This site on the ribonuclease P protein component from Katanobacteria poses a problem of mixed chemistry. Lysines and arginines lie among aromatic rings, small nonpolar side chains and exposed backbone, so a binder has to accommodate charge, supply hydrogen bonds and cover greasy surface all at once.

Target sequence: MLKKQNRLSTKYEFARTKRFGTKYNAAFFYLYCLAPPKYTGPTRLGFVSTANFDKSAVKRNRAKRVLREVFRINFGRIKSGYWAAVYPKPAIKDVKYEDVNTDFNKVLSRLPFAK

Starting nanobody (VHH): QVQLQESGGGLVQTGGSLRLSCKASGRGYRILQMAWSRQAPGKQREFVASILWDDGSTYYSGSVKGRFTVSRDNAKETVYLQMNDLKPEDSAVYYCAADADSEDDPNGPLEQYWGRGTQVTVSS

Here is the predicted structure of the unmutated complex.
């Protein structure tokens, strides 16, 4: 699991990230990423899945779990100073963790928080 | 609302090739990715390939990597799947999918749209 300091957790953090962040698209997920003004703290990640993604809580929770693990394992490749909210795409239900990790590896260089 | 129409399916012998097309139509949307999935009778739908609309980055499932190539024509809003060295295990209904958001709300959620599918049958 990501450490508490690296979790996007408040309504304020999510709202500002979505409103003022830039949206980035991958094959199995998309995310909003914000470099908040004057923020010098650690990067915070939040994982969001709603009924719009799937009505089943089991499927929503699996999707979030896969994304958390991908981002956790790759966290050393991510700069500090960002807030990001990560959303699964429906296609994530049809693939394995390894496919999502490969997706992350392919898109990382386009993300603003890449080291 | 995006509507998707696949074409190019059919019967082909093992080792043969086939090219699928999928055209997106509608208005008020922005395509972010198009993808191919397939489903054989009695099996779960599986991801095949996708292409990101902005930079053309591609992803392939392990079962088709090296044999299939996904490509796009942004002006025609069309995705293609070139399938080479086909095997009986590739027989399935192939579905086109598109991830899109609204032109009026580009920071809104993505929605996924699906075509009706096209049958590919690979004979021994």
């Amino acid at each position: 699991m990501l450490k508490k300091q690296n979790r996007l957790s408040t309504k304020y953090e999510f709202a500002r990230t979505k409103r003022f962040g830039t949206k980035y698209n991958a094959a199995f997920f998309y995310l909003y990423c914000l470099a908040p003004p004057k923020y010098t703290g650690p990067t915070r990640l939040g994982f969001v899945s709603t009924a719009n993604f799937d009505k089943s809580a089991v499927k929503r929770n699996r999707a979030k779990r896969v994304l958390r693990e991908v981002f956790r394992i790759n966290f050393g490749r991510i700069k500090s100073g960002y807030w990001a909210a990560v959303y699964p795409k429906p296609a994530i239900k049809d693939v394995k963790y390894e496919d999502v990790n490969t997706d992350f590896n392919k898109v990382l260089s386009r993300l603003p928080f890449a080291k | 609302q995006v509507q998707l129409q696949e074409s190019g399916g059919g019967l082909v012998q093992t080792g043969g090739s086939l090219r699928l097309s999928c055209k997106a139509s509608g208005r008020g949307y922005r395509i972010l990715q198009m993808a191919w999935s397939r489903q054989a009778p009695g099996k779960q739908r599986e991801f095949v390939a996708s292409i990101l609309w902005d930079d053309g980055s591609t992803y392939y499932s392990g079962s088709v990597k090296g044999r299939f190539t996904v490509s796009r024509d942004n002006a025609k809003e069309t995705v293609y799947l070139q399938m080479n060295d086909l095997k009986p295990e590739d027989s399935a209904v192939y579905y086109c999918a598109a991830d899109a958001d609204s032109e009026d709300d580009p920071n809104g959620p993505l929605e996924q749209y699906w075509g009706r599918g096209t049958q590919v049958t690979v004979s021994s």

Numbering is sequential along each chain, without an antibody numbering scheme. All structures and outcomes here are computed predictions, and real binding may differ. Every edit is in the binder, and each mutant is built on and compared with the reference, the best design so far.

## Mutant 1: D55L+D99P

D55L+D99P is likely to be very detrimental to binding, relative to the starting design. The binder's D55 in CDR2 and D99 in CDR3 form salt bridges with the target's R110 and K89, respectively. Both charges disappear, and proline also constrains the backbone. The mutant cannot be placed reliably on the target, and neither edit can be blamed individually.

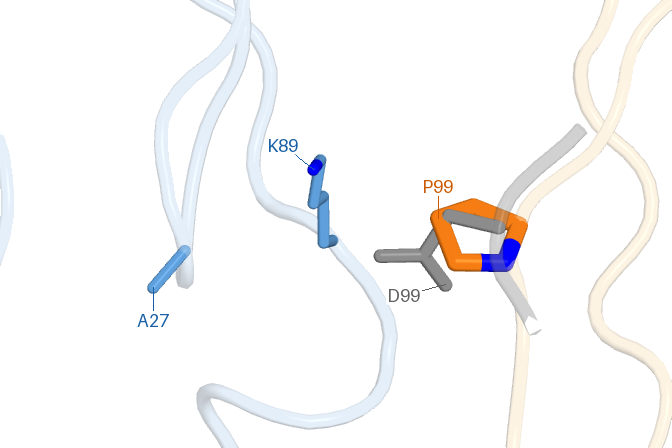
D99P, overlaid on the earlier design's pose, with the old side chain in gray, the new one in orange and the target's A27 and K89 in blue. Each close-up shows one of several predicted models, with close polar atoms joined by dashes; the description keeps to bonds found in a majority of the models.

## Mutant 2: G108S+L110I

With G108S+L110I in place, the target is predicted to be engaged better. In CDR3, the binder's I110 keeps leucine's contacts with the target's Y30 and K89 and also reaches K23 and N25. The binder's S108 retains a backbone hydrogen bond to the target's K23 but loses the one to Y32. Wider nonpolar contact or a less flexible loop could explain the gain. Both edits enter the reference.

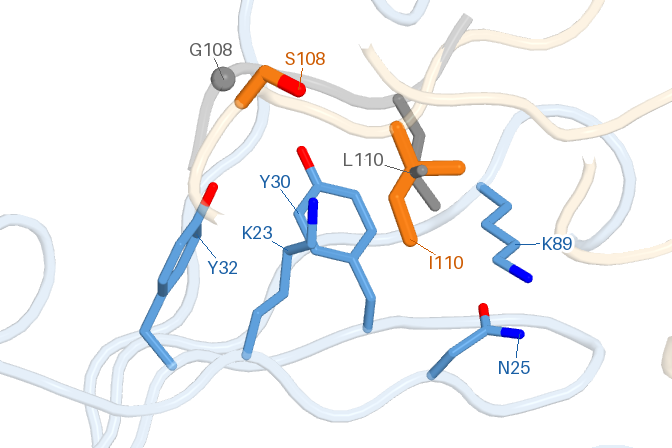
L110I and G108S with the target's K23, N25, Y30, Y32 and K89.

## Mutant 3: N107D

Here's what N107D does to this binder: it sharply lowers predicted affinity. The binder's N107, in CDR3, hydrogen-bonds to the backbone of the target's K18, lies against its Y32 and bonds to that tyrosine through the main chain. Aspartate only grazes these residues. Asparagine's amide can donate hydrogen bonds to backbone carbonyls, whereas a carboxylate cannot, which probably accounts for the loss.

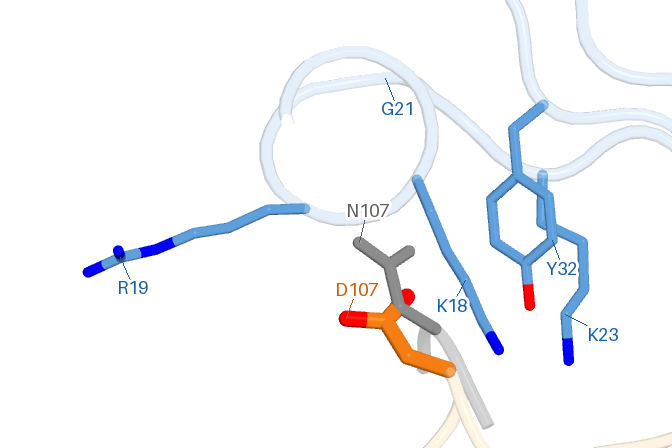
N107D with the target's K18, R19, G21, K23 and Y32.

## Mutant 4: Q112Y

If you make Q112Y in this binder, predicted binding goes up. Glutamine at this CDR3 position touches the target's P90, while tyrosine covers both P90 and K89. An aromatic face suits a proline ring and a lysine's hydrocarbon stem, and this seems to outweigh the binder's I110 losing contact with the target's N25 and K89. Q112Y joins the reference.

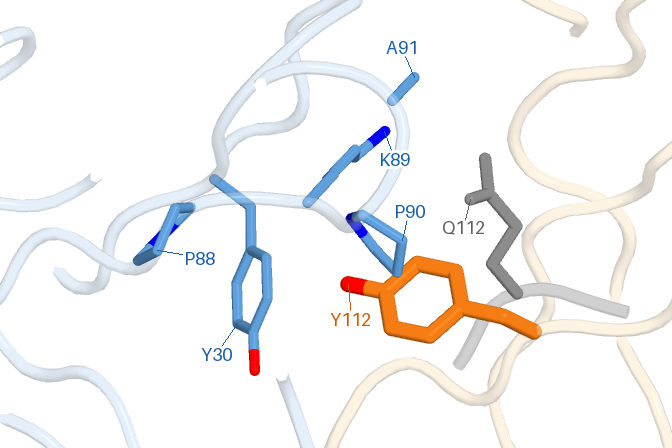
Q112Y with the target's Y30, P88, K89, P90 and A91.

## Mutant 5: N107D

N107D, now within the updated CDR3, strongly disfavors predicted binding. In this reference, the binder's N107 hydrogen-bonds to the backbone of the target's K18 and G21. Aspartate loses those bonds and the close fit against the target's Y32, keeping only the main-chain bond to it. Nearby positive charges apparently cannot make up for a missing hydrogen bond donor.

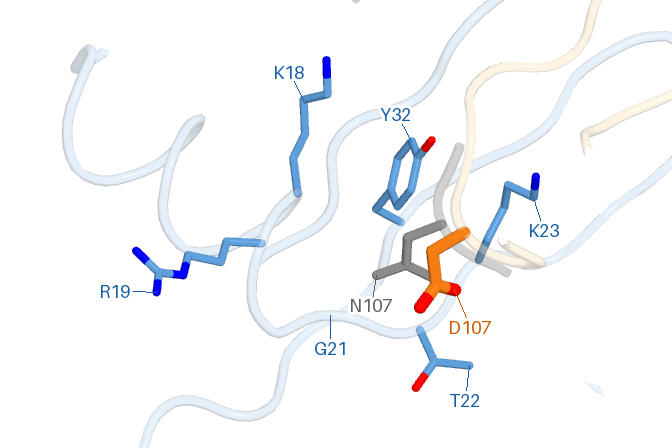
N107D with the target's K18, G21, K23 and Y32.

## Mutant 6: I110Y+E111L

I110Y+E111L is likely to be far less favorable for binding than the reference. The binder's Y110 still meets the target's Y30 but trades K23 for K89, and the binder's N107 loses its bond to the target's G21. Neither residue at binder position 111 makes steady contact. The bulky ring may displace CDR3, though losing the glutamate could also matter.

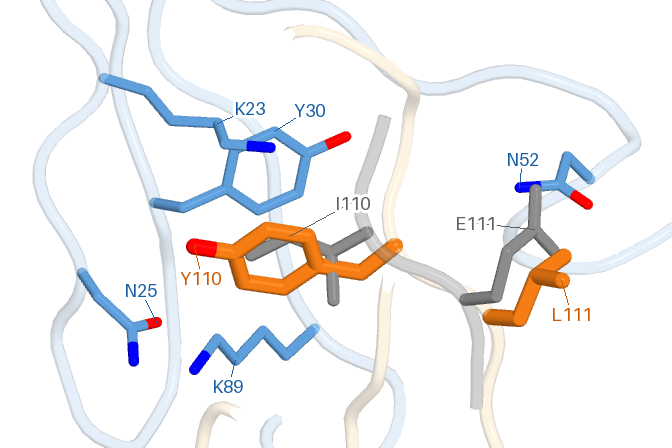
I110Y and E111L with the target's K23, Y30 and K89.

## Mutant 7: S57E+N107D

With S57E+N107D in place, the target is expected to be engaged less well. In CDR2, the binder's S57 has no steady partner, whereas E57 forms a salt bridge with the target's K106. The binder's D107 again loses the bonds to the target's K18 and G21, though it finds the backbone of K23. The drop is smaller than for N107D alone, suggesting that E57 partly compensates.

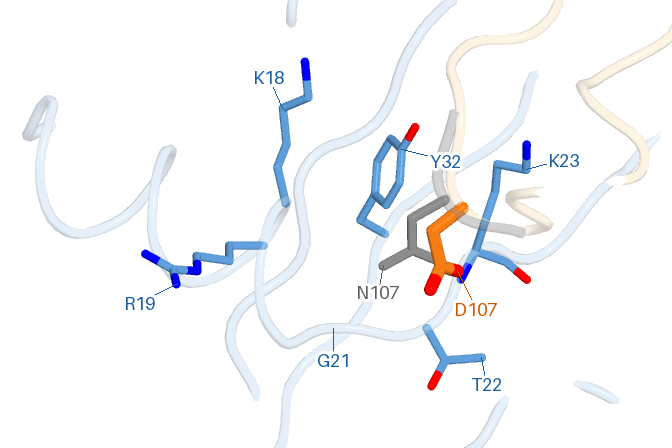
N107D with the target's K18, G21, K23 and Y32.

## Mutant 8: Q33L

Here's what Q33L does: it leaves predicted affinity about unchanged. In CDR1, leucine keeps glutamine's contact with the target's A27 but cannot hydrogen-bond to its backbone. Meanwhile, the binder's Y59 shifts from the target's A27 and D103 toward its F28 and D99. The lost bond seems dispensable, or is offset by this shift. The reference keeps Q33.

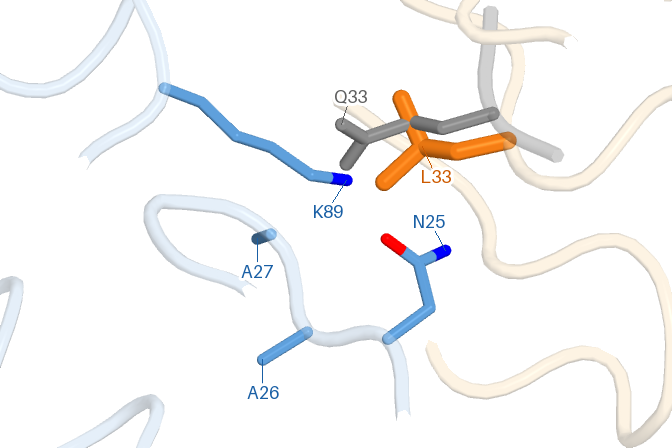
Q33L with the target's N25, A26, A27 and K89.

## Mutant 9: L32F+D101Q

If you make L32F+D101Q, predicted binding falls steeply. In CDR1, the binder's F32 touches the target's K23 but gives up leucine's backbone hydrogen bond to N25. In CDR3, the binder's Q101 cannot keep aspartate's salt bridge to the target's K23, and the binder's P106 loses its backbone bond to that lysine. Disruption of this polar network is a plausible cause, with either edit potentially responsible.

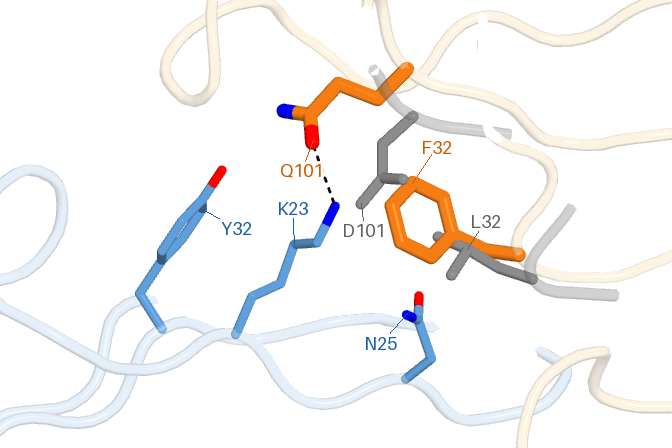
L32F and D101Q with the target's K23, N25 and Y32.

## Mutant 10: L52T+P106D

L52T+P106D within the binding loops disfavors binding in the prediction. The binder's L52, in CDR2, rests against the target's A26, while the shorter threonine makes no steady contact. The binder's D106 preserves proline's backbone bond to the target's K23. The cost may come from lost nonpolar contact, a looser CDR3 without its proline, or both.

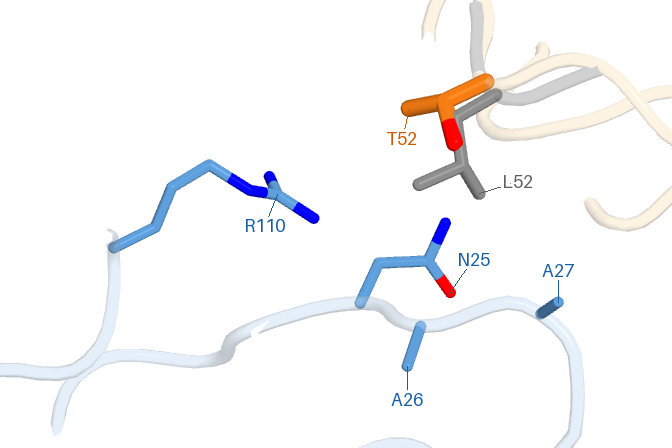
L52T with the target's N25, A26, A27 and R110.

## Mutant 11: D55S+S108V

D55S+S108V is likely to be detrimental to binding, relative to the reference. The binder's S55 loses the salt bridge to the target's R110 and offers almost no contact in return. The binder's V108 keeps the backbone bond to the target's K23. Leaving the arginine unattended may hurt, as may a branched side chain at binder position 108.

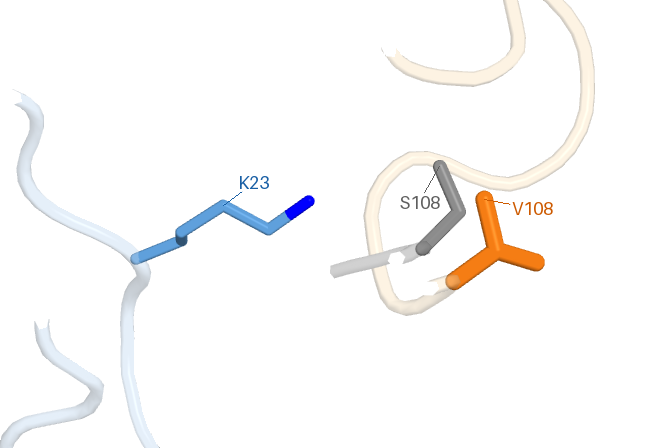
S108V with the target's K23.

## Mutant 12: Y59Q+Y112E

With Y59Q+Y112E in place, the modelled engagement of the target is much worse. The binder's Y59, in CDR2, contacts the target's A27, D103 and K106. Glutamine keeps only K106 of these, adding a bond to the backbone of the target's D99. The binder's E112 keeps the target's P90 and bonds to the backbone of A91, but loses K89. The new hydrogen bonds appear to be poor substitutes for broad aromatic surfaces.

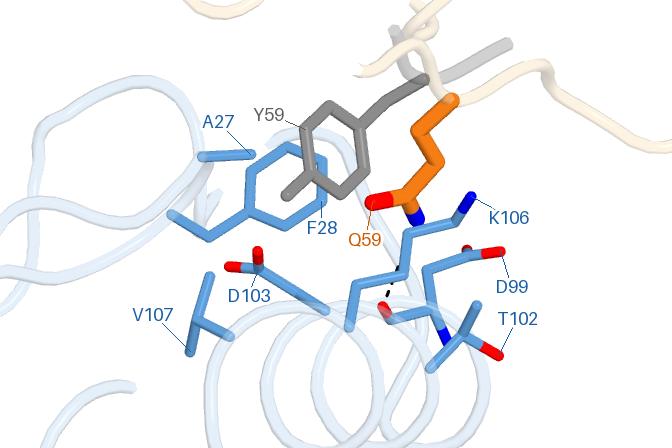
Y59Q with the target's A27, F28, D99, D103 and K106.

## Mutant 13: L32D+S57R

Here's what L32D+S57R does: it greatly reduces predicted affinity. The binder's D32 touches and hydrogen-bonds to the target's N25, but the original main-chain bond is gone. The binder's previously unengaged position 57 now bonds to the backbone of the target's K106, while placing a positive charge beside the target's R110. Repulsion there, or the cost of stripping water from D32, could outweigh the added contacts.

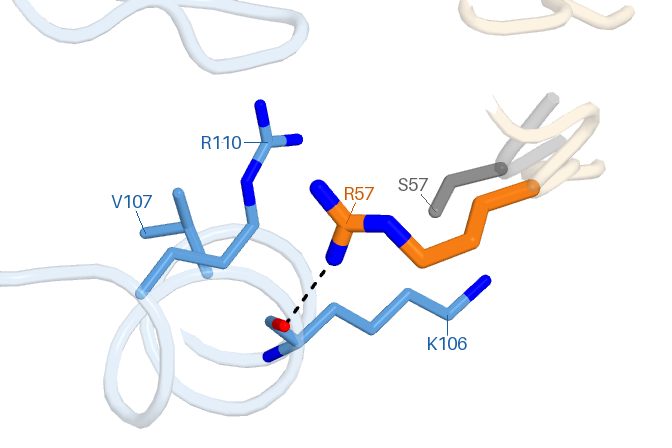
S57R with the target's K106, V107 and R110.

## Mutant 14: D55E+I110D

If you make D55E+I110D, predicted binding stays about where it is. The binder's E55 preserves the salt bridge to the target's R110 and adds side-chain packing. The binder's D110 still touches the target's Y30 and forms a salt bridge with K23, but the binder's P106 loses its bond to that lysine. Gains and losses may cancel, and neither edit is kept.

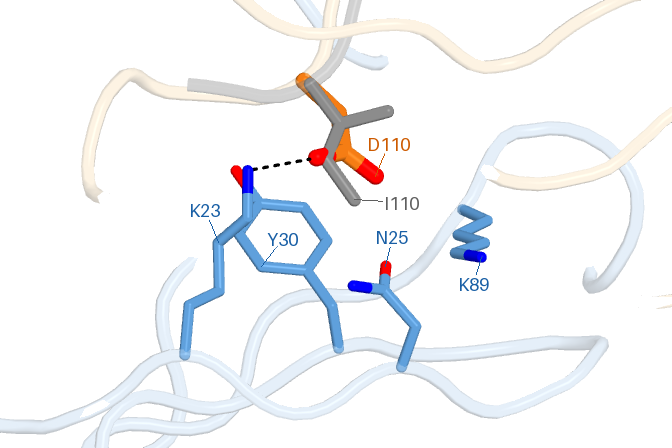
I110D with the target's K23, N25, Y30 and K89.

## Mutant 15: L52Y

L52Y within CDR2 is predicted to disfavor binding. Tyrosine keeps the contact with the target's A26, reaches its R110 and bonds to the backbone of its A27. The binder's Y59 moves from the target's D103 toward F28, much as in the neutral Q33L mutant. The contacts do not explain the loss, although the ring may be too bulky here.

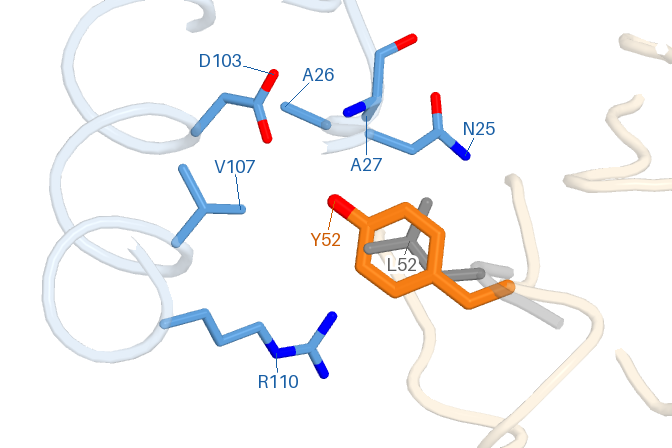
L52Y with the target's A26, A27, D103 and R110.

## Mutant 16: D55T+I110L

D55T+I110L is likely to be beneficial for binding, relative to the reference. The binder's T55 lies against the target's R110 without a salt bridge, so a charge seems unnecessary there. The restored L110 in the binder keeps the target's K23 and Y30, adds K89 and makes a backbone bond to its N52. The binder's Y59 also settles against the target's F28 and D99. Improved packing may explain the gain, and both edits are carried forward.

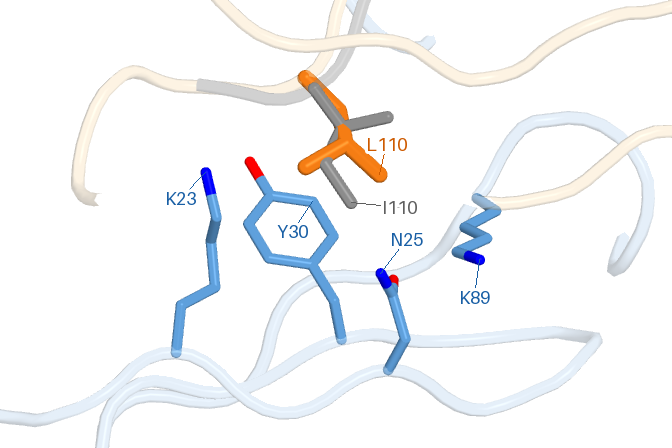
I110L with the target's K23, N25, Y30 and K89.

## Mutant 17: Y59R+Y112F

With Y59R+Y112F in place, the target is predicted to be engaged far worse. In the reference, the binder's Y59 spans the target's F28, D99, T102 and K106 and hydrogen-bonds to that aspartate, while the binder's Y112 covers the target's K89 and P90. The mutant has no reliable bound position. Arginine beside a target lysine is the likelier cause, since phenylalanine preserves a ring, but the edits are not tested separately.

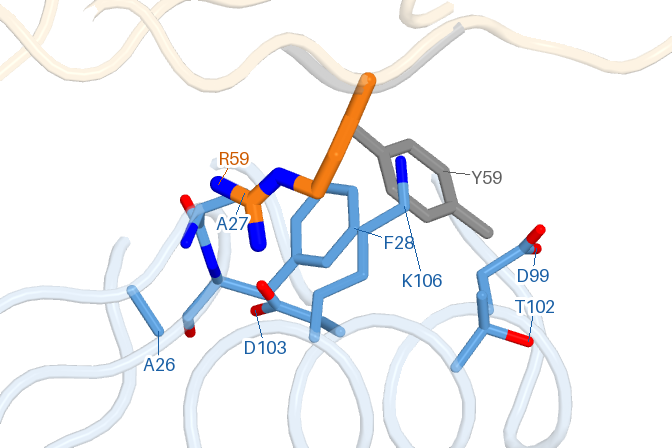
Y59R, overlaid on the earlier design's pose, with the target's F28, D99, T102 and K106.

## What the predictions favor

The best design is mutant 16, which carries D55T+G108S+Q112Y, with position 110 back at its original leucine. It is predicted to bind far better than the start, with a confidently modelled interface.

Final sequence: QVQLQESGGGLVQTGGSLRLSCKASGRGYRILQMAWSRQAPGKQREFVASILWDTGSTYYSGSVKGRFTVSRDNAKETVYLQMNDLKPEDSAVYYCAADADSEDDPNSPLEYYWGRGTQVTVSS

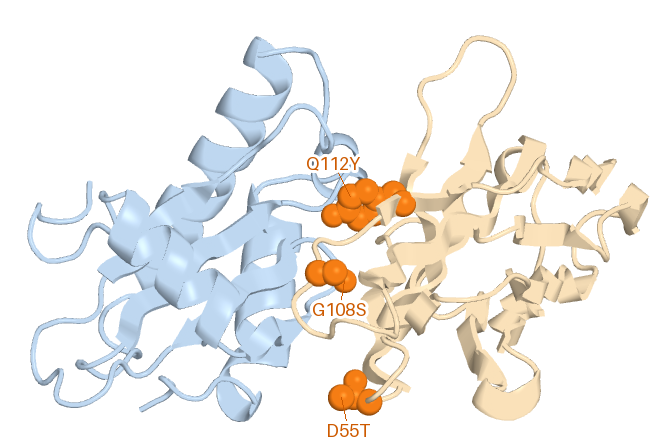
The final complex, with the target in pale blue, the binder in pale orange and side chains that differ from the start as orange spheres.

The clearest preferences come from single edits. The predictions favor asparagine at binder position 107 to bond with the target backbone around K18 and G21, and tyrosine at binder position 112 to cover the target's K89 and P90. At binder position 52, the medium-sized leucine is favored against the target's A26, while position 33 tolerates glutamine or leucine.

Paired edits give more tentative support for tyrosine at binder position 59 across the target's F28 and neighboring helix, and for the binder's L32 beside the target's N25, a small S108, and L110 against the target's Y30. The binder's D99 and D101 are worth keeping for their salt bridges to the target's K89 and K23. Binder position 55 appears to need contact with the target's R110, whether charged or not.

Above all, the predictions argue against aspartate at binder position 107. They also caution against tyrosine at binder positions 52 and 110, and against arginine at 57 or 59, near the target's K106 and R110. Despite its many basic residues, this site appears to favor well-fitted side chains and backbone hydrogen bonds over simply adding negative charge.